Side-chain swaps in a nanobody against a bacterial cyclase

The starting design was a nanobody of 116 residues, modelled with all three binding loops against a bacterial cyclase, on a patch made of helices and a neighbouring strand.

Target sequence: MYRIIVTAEVEDAKKWEKGFRTHGDLFRDQTITALHFTVTKQNEACLYIECDDADTYFKLMDSDATAKAMKFDGVKRETVKIYQLDKVFDL

Starting nanobody: EVQLVESGGGLVQAGGSLGLSCSASGLAFSSFSWGWYRQAPGKQREFVARIDILGNTDYADTVKGRFTISRDNAKNTVYLQMNSLKPEDTAVYYCSSILWGDPLYWGQGTLVTVSS

In silico complex, binder last:
């Protein structure tokens, strides 16, 4: 189980979400098993992602299919940040 | 502001070795794949090596076995170790941040000259 945060600015929040929700097959190929997200009125997207295979996830992040999906959704490439959560604070 | 600064270029004899580094600032270094590209005079810029977020590497066929890319996320630095250098390796070498398989930002380049 790998946990990943992705943040980015998008061109338009409503258009982004409409396109984003069409990529279910791509996300399953990326081994995503859970995906929670928000997008703000300031066109900021934040995703929490769980995946089974981080190696496949990151290989597919560099794929043409991922690039086309992100471009279709209007993601601003220069703003993307990706964090793999690797630390635990036990309560 | 994003800055990528290559260093380590110079003149080296064929068969020799040279280590390049690229220091990055103004971006979340660990969020990108990183690559080295090169451009010889009168030619198009060509792919040399790439390293992804997990450390997996890919190389152009012309450099496999001779060049090694690595990254140090703590230092925001990507490296290219070049061994068994040939005159045809002479070029300006550029580092680049890579997102979705394509370069996003480029450094200014560092010149490597391999003499016979």
């Amino acid at each position: 189980m790998y946990r990943i945060i992705v943040t980015a600015e998008v061109e338009d929040a409503k258009k982004w979400e409409k396109g984003f929700r069409t990529h279910g097959d791509l996300f399953r190929d990326q081994t995503i098993t859970a995906l929670h997200f928000t997008v703000t009125k300031q066109n900021e997207a934040c995703l929490y992602i769980e995946c089974d295979d981080a190696d496949t996830y990151f290989k597919l992040m560099d794929s043409d299919a991922t690039a086309k999906a992100m471009k279709f959704d209007g993601v601003k490439r220069e703003t993307v940040k990706i964090y793999q959560l690797d630390k635990v604070f036990d309560l | 502001e994003v800055q990528l600064v290559e260093s380590g270029g110079g003149l080296v004899q064929a068969g020799g070795s040279l280590g390049l580094s690229c220091s990055a600032s103004g971006l979340a270094f660990s969020s990108f794949s990183w690559g080295w590209y090169r451009q010889a005079p009168g030619k198009q810029r060509e792919f040399v090596a790439r390293i992804d977020i997990l450390g997996n590497t890919d190389y152009a066929d012309t450099v496999k076995g001779r060049f090694t890319i690595s990254r140090d996320n703590a230092k925001n630095t990507v490296y290219l170790q070049m061994n068994s250098l040939k005159p045809e390796d002479t070029a300006v070498y550029y580092c680049s941040s890579i997102l979705w398989g394509d370069p996003l930002y480029w450094g200014q380049g560092t010149l490597v000259t391999v003499s016979s």

Every structure and every change in binding described here came from a model's calculations, with nothing measured at the bench. Residues are numbered sequentially along each chain, and all swaps were in the binder.

In the first loop, CDR1, S31 hydrogen-bonded to the backbone of target I82, and S33 to target D62. In CDR2, I53 and L54 lay against target F58, while N56 hydrogen-bonded to target D55. CDR3 set W100 among target M61, A67, M70, V75, R77 and V80, with binder L99 and L104 also leaning on that arginine. Each variant was compared with the incumbent, the best design up to that point.

The first variant combined S to D at position 33 with N to F at position 56, replacing the hydrogen-bond partners of target D62 and D55. The pair was predicted to be harmful and was dropped. The model could not place this binder with confidence. An acid beside D62 may have been repelled, and phenylalanine could not replace the bond to D55, so either swap could have been responsible.

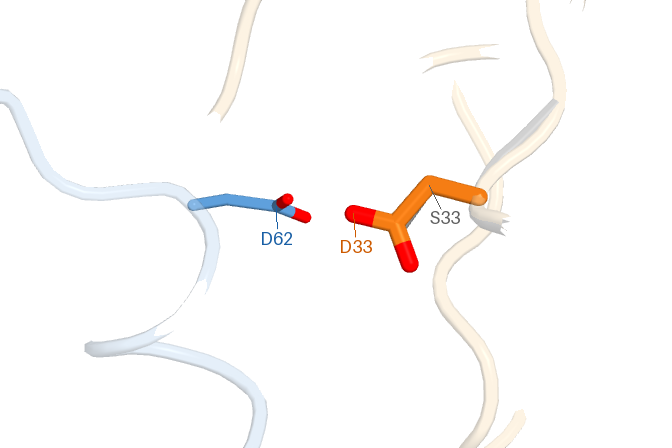
S to D at position 33 beside target D62, with the variant laid onto the earlier pose; close-ups show the old side chain in gray, the new one in orange and target residues in blue. The close-ups each come from a single predicted structure, whose polar contacts are dashed; a bond that most other predictions lack is treated as absent in the text.

Next came I to V at position 53 and I to S at position 98. I53 had rested on target F58, while I98 only grazed target D62. This variant was superior by the score and became the incumbent. V53 still reached F58, and S98 had no lasting contact. CDR3 adjusted: G101 now bonded backbone to backbone with target D62, Y105 met target E78, D102 came near the like-charged target D64, and L99 lost its contacts with target R77. Smaller side chains may have let the loops settle differently, though neither swap was tested alone.

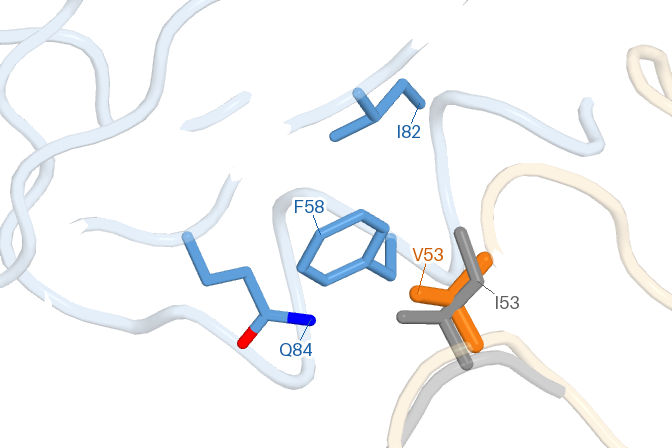
I to V at position 53, with target F58, I82 and Q84.

A single swap, S to T at position 33, added a methyl group to the residue that hydrogen-bonded to target D62. It was predicted to be harmless but offered no gain, so serine stayed. Threonine kept the bond, and the backbone of binder L99 gained one to target R77. The hydroxyl was probably what counted at this position.

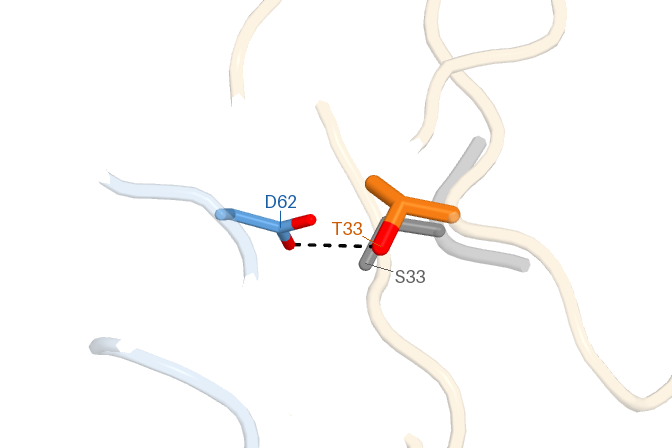
S to T at position 33, with target D62.

W to E at position 100 replaced the CDR3 ring that lay among target M61, T66, A67, M70 and R77. By the model, the variant was far less likely to bind, and it was discarded. No reliable binding arrangement emerged. Glutamate probably left this largely nonpolar pocket underfilled while bringing in a charge that was costly to take out of water.

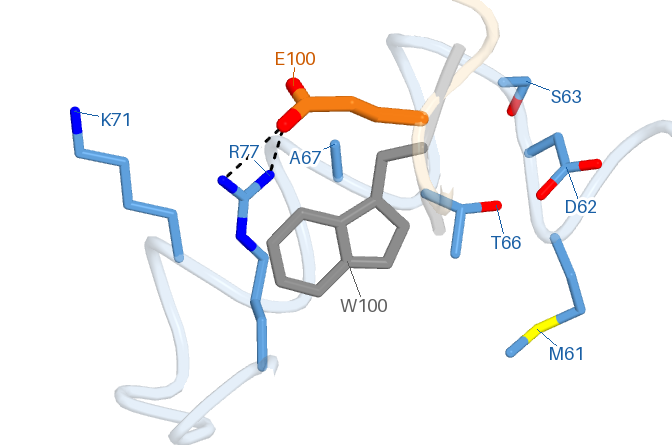
W to E at position 100, with target residues including M61, T66, A67 and R77.

S to E at position 33 was then paired with V to F at position 53. The serine had bonded to target D62, and the valine had touched target F58. Together the swaps were predicted to be very damaging, and the incumbent stood. The binder's placement was uncertain, leaving charge repulsion at D62 and crowding at F58 as plausible but unseparated causes.

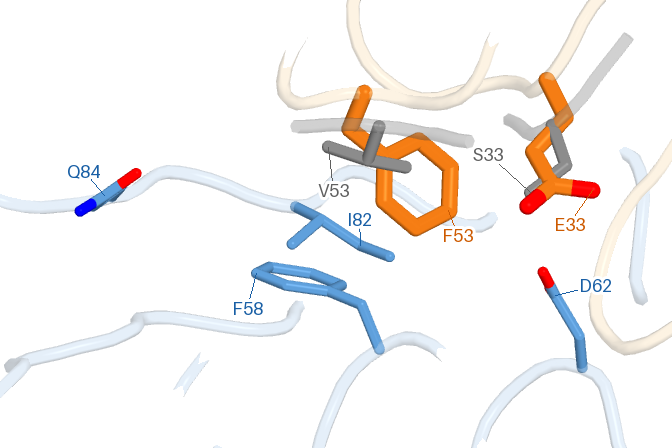
V to F at position 53 and S to E at position 33, with target F58, D62, I82 and Q84.

Two CDR3 rings changed together, W to F at position 100 and Y to F at position 105. The tryptophan had occupied the pocket around target M61 and M70, and the tyrosine had lain against target E78. The combination was predicted to strengthen binding, and both swaps were carried forward. F100 kept the tryptophan's partners and also reached target V80, while F105 stayed on E78. The smaller, wholly nonpolar ring may have fitted the pocket better, although losing the hydroxyl at position 105 could also have contributed.

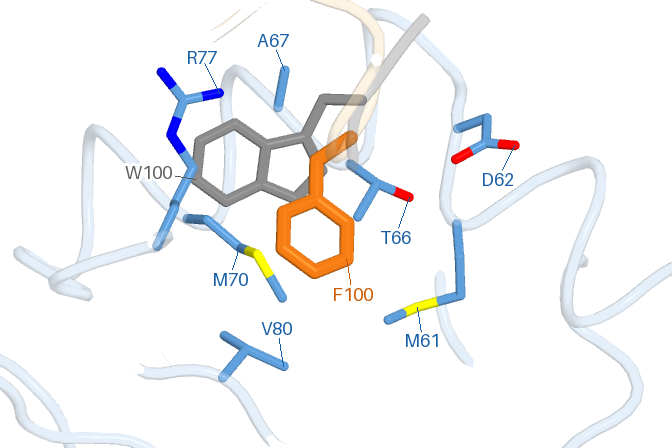
W to F at position 100, with target residues including M61, A67, M70, R77 and V80.

S to T at position 33 returned alongside N to R at position 56, at the sites that bonded to target D62 and D55. The result was inferior by the score and was set aside. T33 kept its bond. R56 formed a salt bridge with D55, bonded to its backbone and touched target K59, while binder A28 met target K81. Since threonine alone had been tolerated earlier, the arginine was the likelier cause, perhaps because it brought a positive charge near K59.

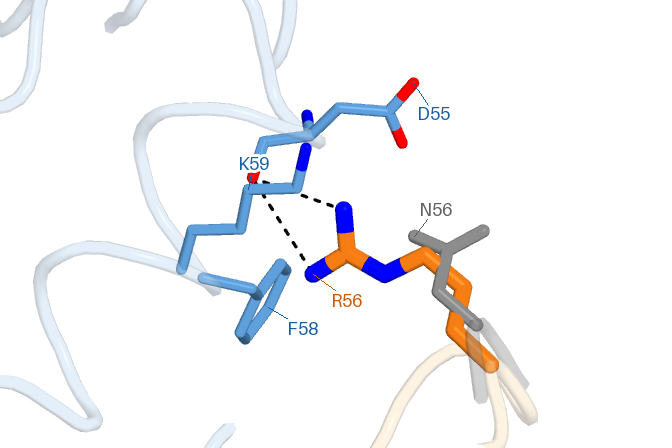
N to R at position 56, with target D55, F58 and K59.

Another variant carried L to H at position 27 and L to I at position 99. L27 in CDR1 had only brushed target E78, and L99 in CDR3 lay against target R77 in this incumbent. Binding was predicted to weaken greatly, so both leucines stayed. The model gave no dependable contacts to explain this. Isoleucine branches close to the backbone and might have strained CDR3, or histidine might have unsettled CDR1.

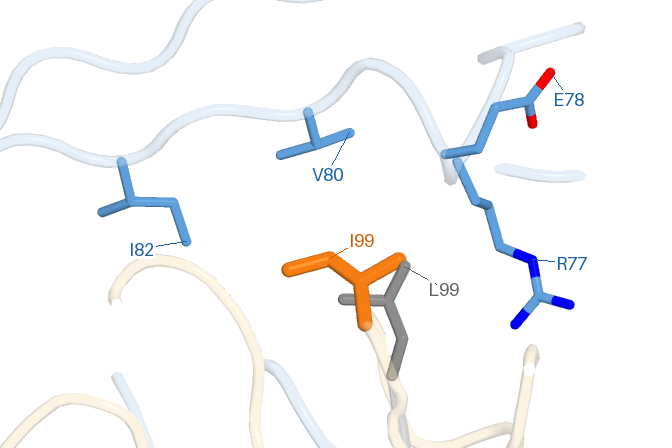
L to I at position 99, with target R77, E78, V80 and I82.

L to I at position 54 came with L to F at position 99. Binder L54 had covered target A54, D55 and F58, and L99 had touched target R77. The variant was about level by the score, and the incumbent was retained. I54 kept the same partners, whereas F99 lay on target V80 and I82 instead. Both positions seemed able to house another hydrophobic shape, at least in this combination.

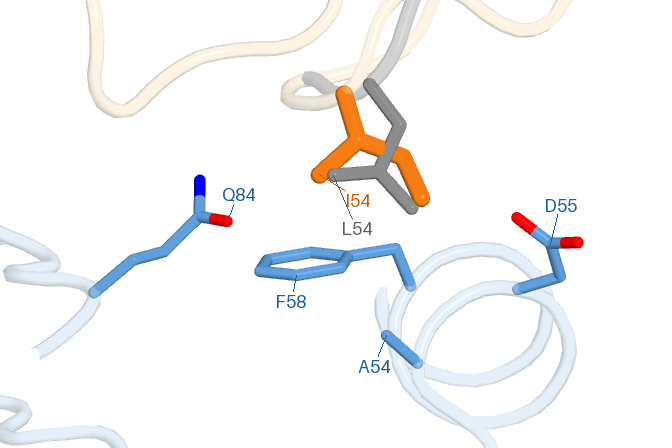
L to I at position 54, with target A54, D55, F58 and Q84.

S to A at position 31 and L to V at position 104 each trimmed a side chain. S31 had touched target K81 and I82 and bonded to the I82 backbone, while L104 had rested on target R77. The pair was predicted to be severely harmful and was not kept. No convincing complex was found. Alanine lacked the hydroxyl for bonding to the strand, and valine may have fallen short of R77.

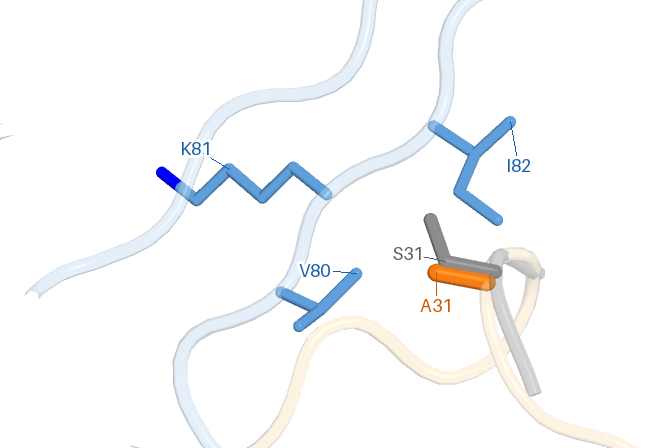
S to A at position 31, with the variant laid onto the earlier pose beside target V80, K81 and I82.

The next pair was F to S at position 32 and G to D at position 101. F32 in CDR1 had lain against target E78, and G101 had shared a backbone hydrogen bond with target D62. This variant was far inferior by the score, and the incumbent remained. Its position on the target was unresolved. Losing the ring may have loosened CDR1, and aspartate may have restricted CDR3 while adding charge near target D62 and D64.

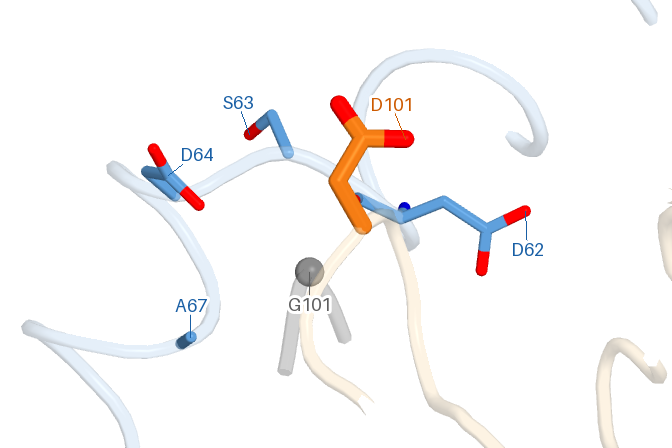
G to D at position 101, with the variant laid onto the earlier pose beside target D62, S63, D64 and A67.

F to Y at position 32 and F to W at position 105 enlarged both rings that touched target E78. The model made this variant much less likely to bind, and it was rejected. Yet Y32 hydrogen-bonded to the backbone of target R77, E78 and V80, and W105 stayed on E78. These contacts did not explain the loss, a reminder that extra hydrogen bonds need not improve a design.

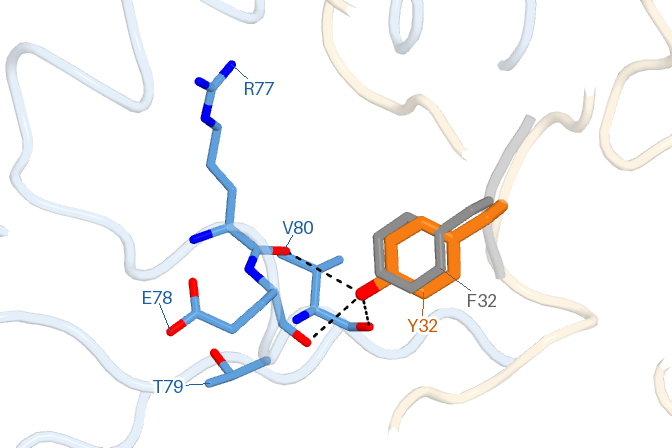
F to Y at position 32, with target R77, E78, T79 and V80.

N to R at position 56 was then tried alone, replacing the amide that bonded to target D55. It was predicted to weaken binding, so asparagine stayed. R56 bonded to the D55 backbone and touched target D55 and K59, with no salt bridge. Binder L54 lost contact with target A54, and binder D52 came close to the like-charged target D62. Here the cost belonged to the arginine, whose length or charge probably disturbed the seating of CDR2.

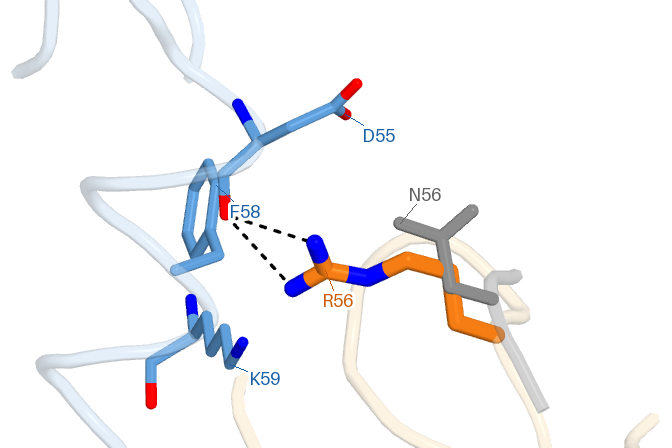
N to R at position 56, with target D55, F58 and K59.

F to M at position 32 was combined with D to G at position 102. The phenylalanine had touched target E78, and the aspartate in CDR3 had sat near another acid, target D64. The swaps were predicted to be highly damaging, and neither was adopted. The model did not settle on a pose. Any relief of repulsion was perhaps outweighed by the missing ring or by a floppier CDR3.

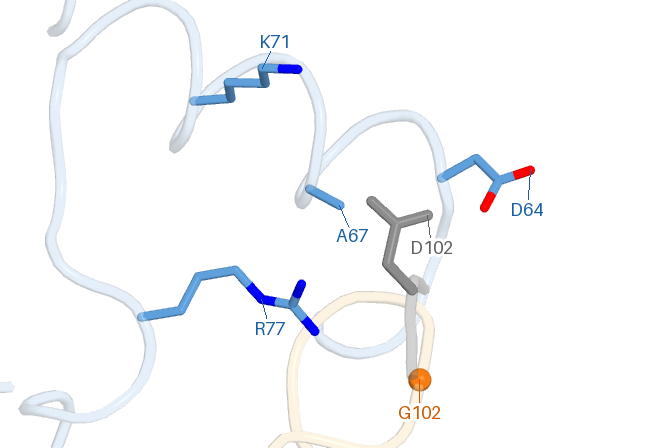
D to G at position 102, with target D64, A67, K71 and R77.

S to Y at position 31 accompanied D to T at position 102. The serine had held the target strand at K81 and I82, and the aspartate had neighboured target D64. By the score the variant was greatly inferior, leaving the incumbent in place. Its contacts could not be assigned reliably. Tyrosine may have been too large for the serine's place against the strand, though the threonine could have shared the blame.

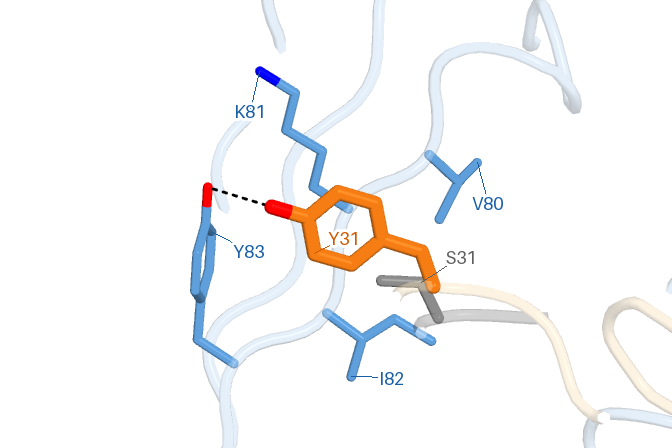
S to Y at position 31, with target V80, K81, I82 and Y83.

F to S at position 100 and D to Y at position 102 altered the ring in the pocket around target M61 and M70 and the acid near target D64. A large weakening of binding was predicted, and the variant was dropped. S100 touched only target A67 and Y102 scarcely reached D64, although binder L99 picked up target M70. The emptied pocket was the likely cause, in keeping with the earlier glutamate at position 100.

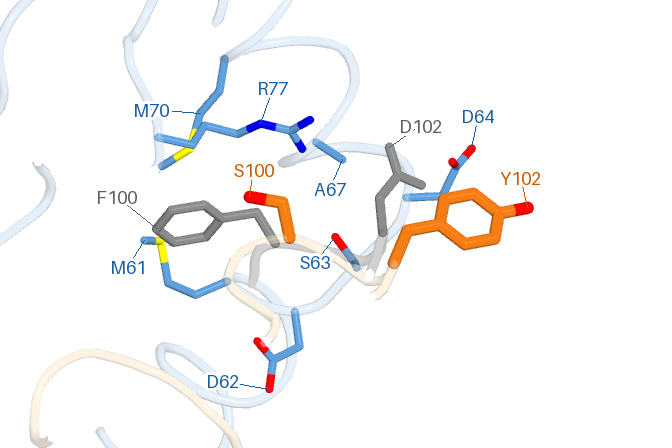
F to S at position 100 and D to Y at position 102, with target residues including M61, D64, A67, M70 and R77.

P to D at position 103 changed a CDR3 residue that had no persistent target contact in the incumbent. The swap was predicted to be advantageous and was carried forward. D103 made no stable contact either, but its neighbour D102 left target D64 and lay against target K71 and R77. Removing proline's backbone constraint may have let the loop turn its acids toward basic residues.

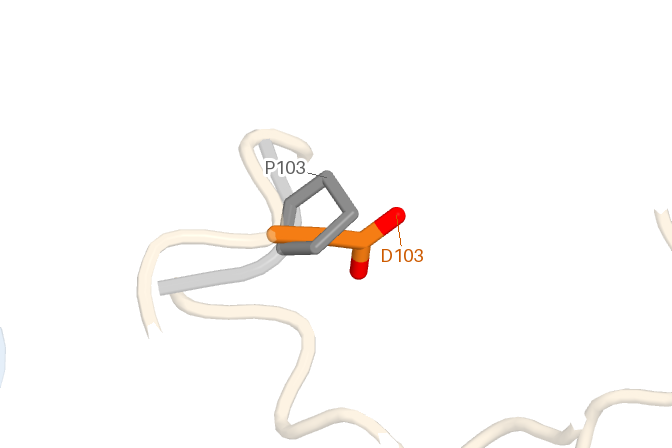
P to D at position 103, with no target residue near enough to be drawn.

L to V at position 27 was joined by L to T at position 99. L27 had skimmed target E78, and the backbone of L99 at this stage bonded to target R77. The pair was predicted to be helpful, and this variant became the incumbent. V27 remained marginal, but T99 touched target M61 and bonded to target D62 through both side chain and backbone. The backbone of binder F100 gained bonds to target M61 and R77 and lost one to target A67. Contacts of binder F100 with target I82 and binder D102 with target K71 also disappeared. This rearrangement suggested that threonine mattered more, though it was not tested alone.

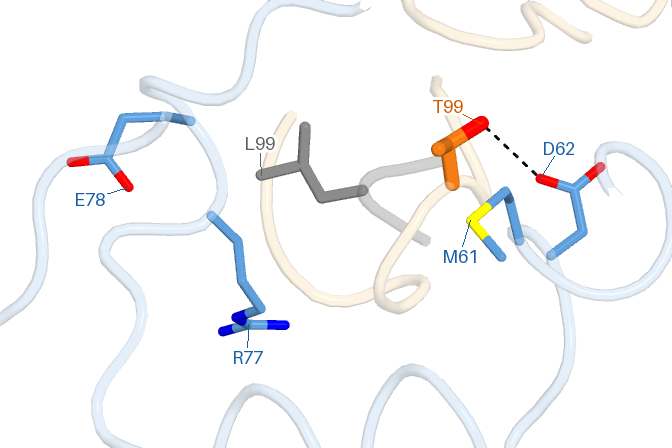
L to T at position 99, with target M61, D62, R77 and E78.

On this background, S to T at position 33 and N to R at position 56 again replaced the partners of target D62 and D55. The variant was far less likely to bind, by the model, and was not kept. T33 held its bond, R56 formed a salt bridge and a backbone bond with D55, and binder D102 gained a salt bridge to target R77. The contacts did not account for the loss, but every variant with R56 had fared worse, with or without a salt bridge.

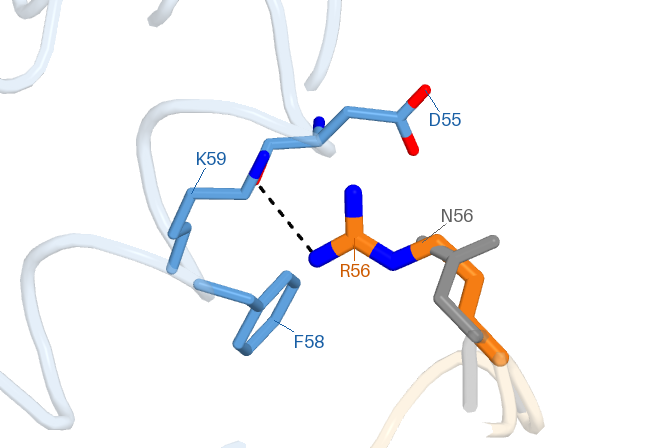
N to R at position 56, with target D55, F58 and K59.

The best design overall therefore carried V27, V53, S98, T99, F100, D103 and F105. It was far superior to the start by the score, and its interface was predicted with confidence. In the model of this design, binder D103 formed salt bridges with target K71 and R77.

Final nanobody: EVQLVESGGGLVQAGGSLGLSCSASGVAFSSFSWGWYRQAPGKQREFVARIDVLGNTDYADTVKGRFTISRDNAKNTVYLQMNSLKPEDTAVYYCSSSTFGDDLFWGQGTLVTVSS

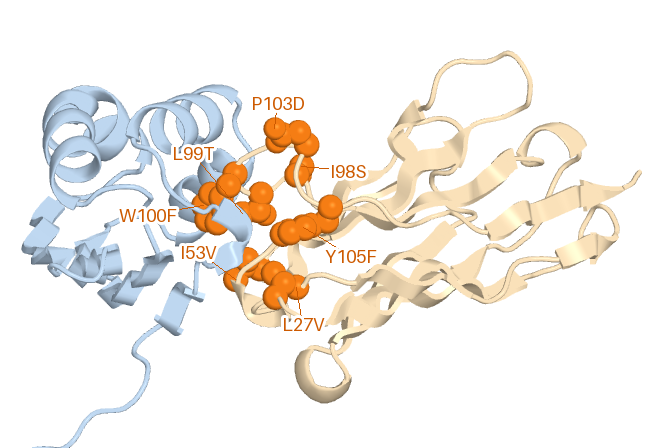
The whole final complex, with the target in pale blue, the binder in pale orange and side chains that differ from the start as orange spheres.

For this target, the predictions favored an aromatic ring at binder position 100 to fill the pocket formed by target M61, M70, R77 and V80, with phenylalanine in the best design. Around it they favored small, neutral hydrogen-bonding groups: serine at 31 for the backbone of target I82, serine or threonine at 33 and threonine at 99 for target D62, and asparagine at 56 for target D55. Aliphatic side chains at 53 and 54 covered target F58, leucine at 104 rested on target R77, and phenylalanines at 32 and 105 lay against target E78. Aspartate was preferred to proline at 103, near the target's basic K71 and R77.

The predictions went against a small polar or acidic residue at 100 and against arginine at 56. With less certainty, because those swaps came in pairs, they also went against acids at 33 or 101 beside target D62, and against replacing binder S31 or F32.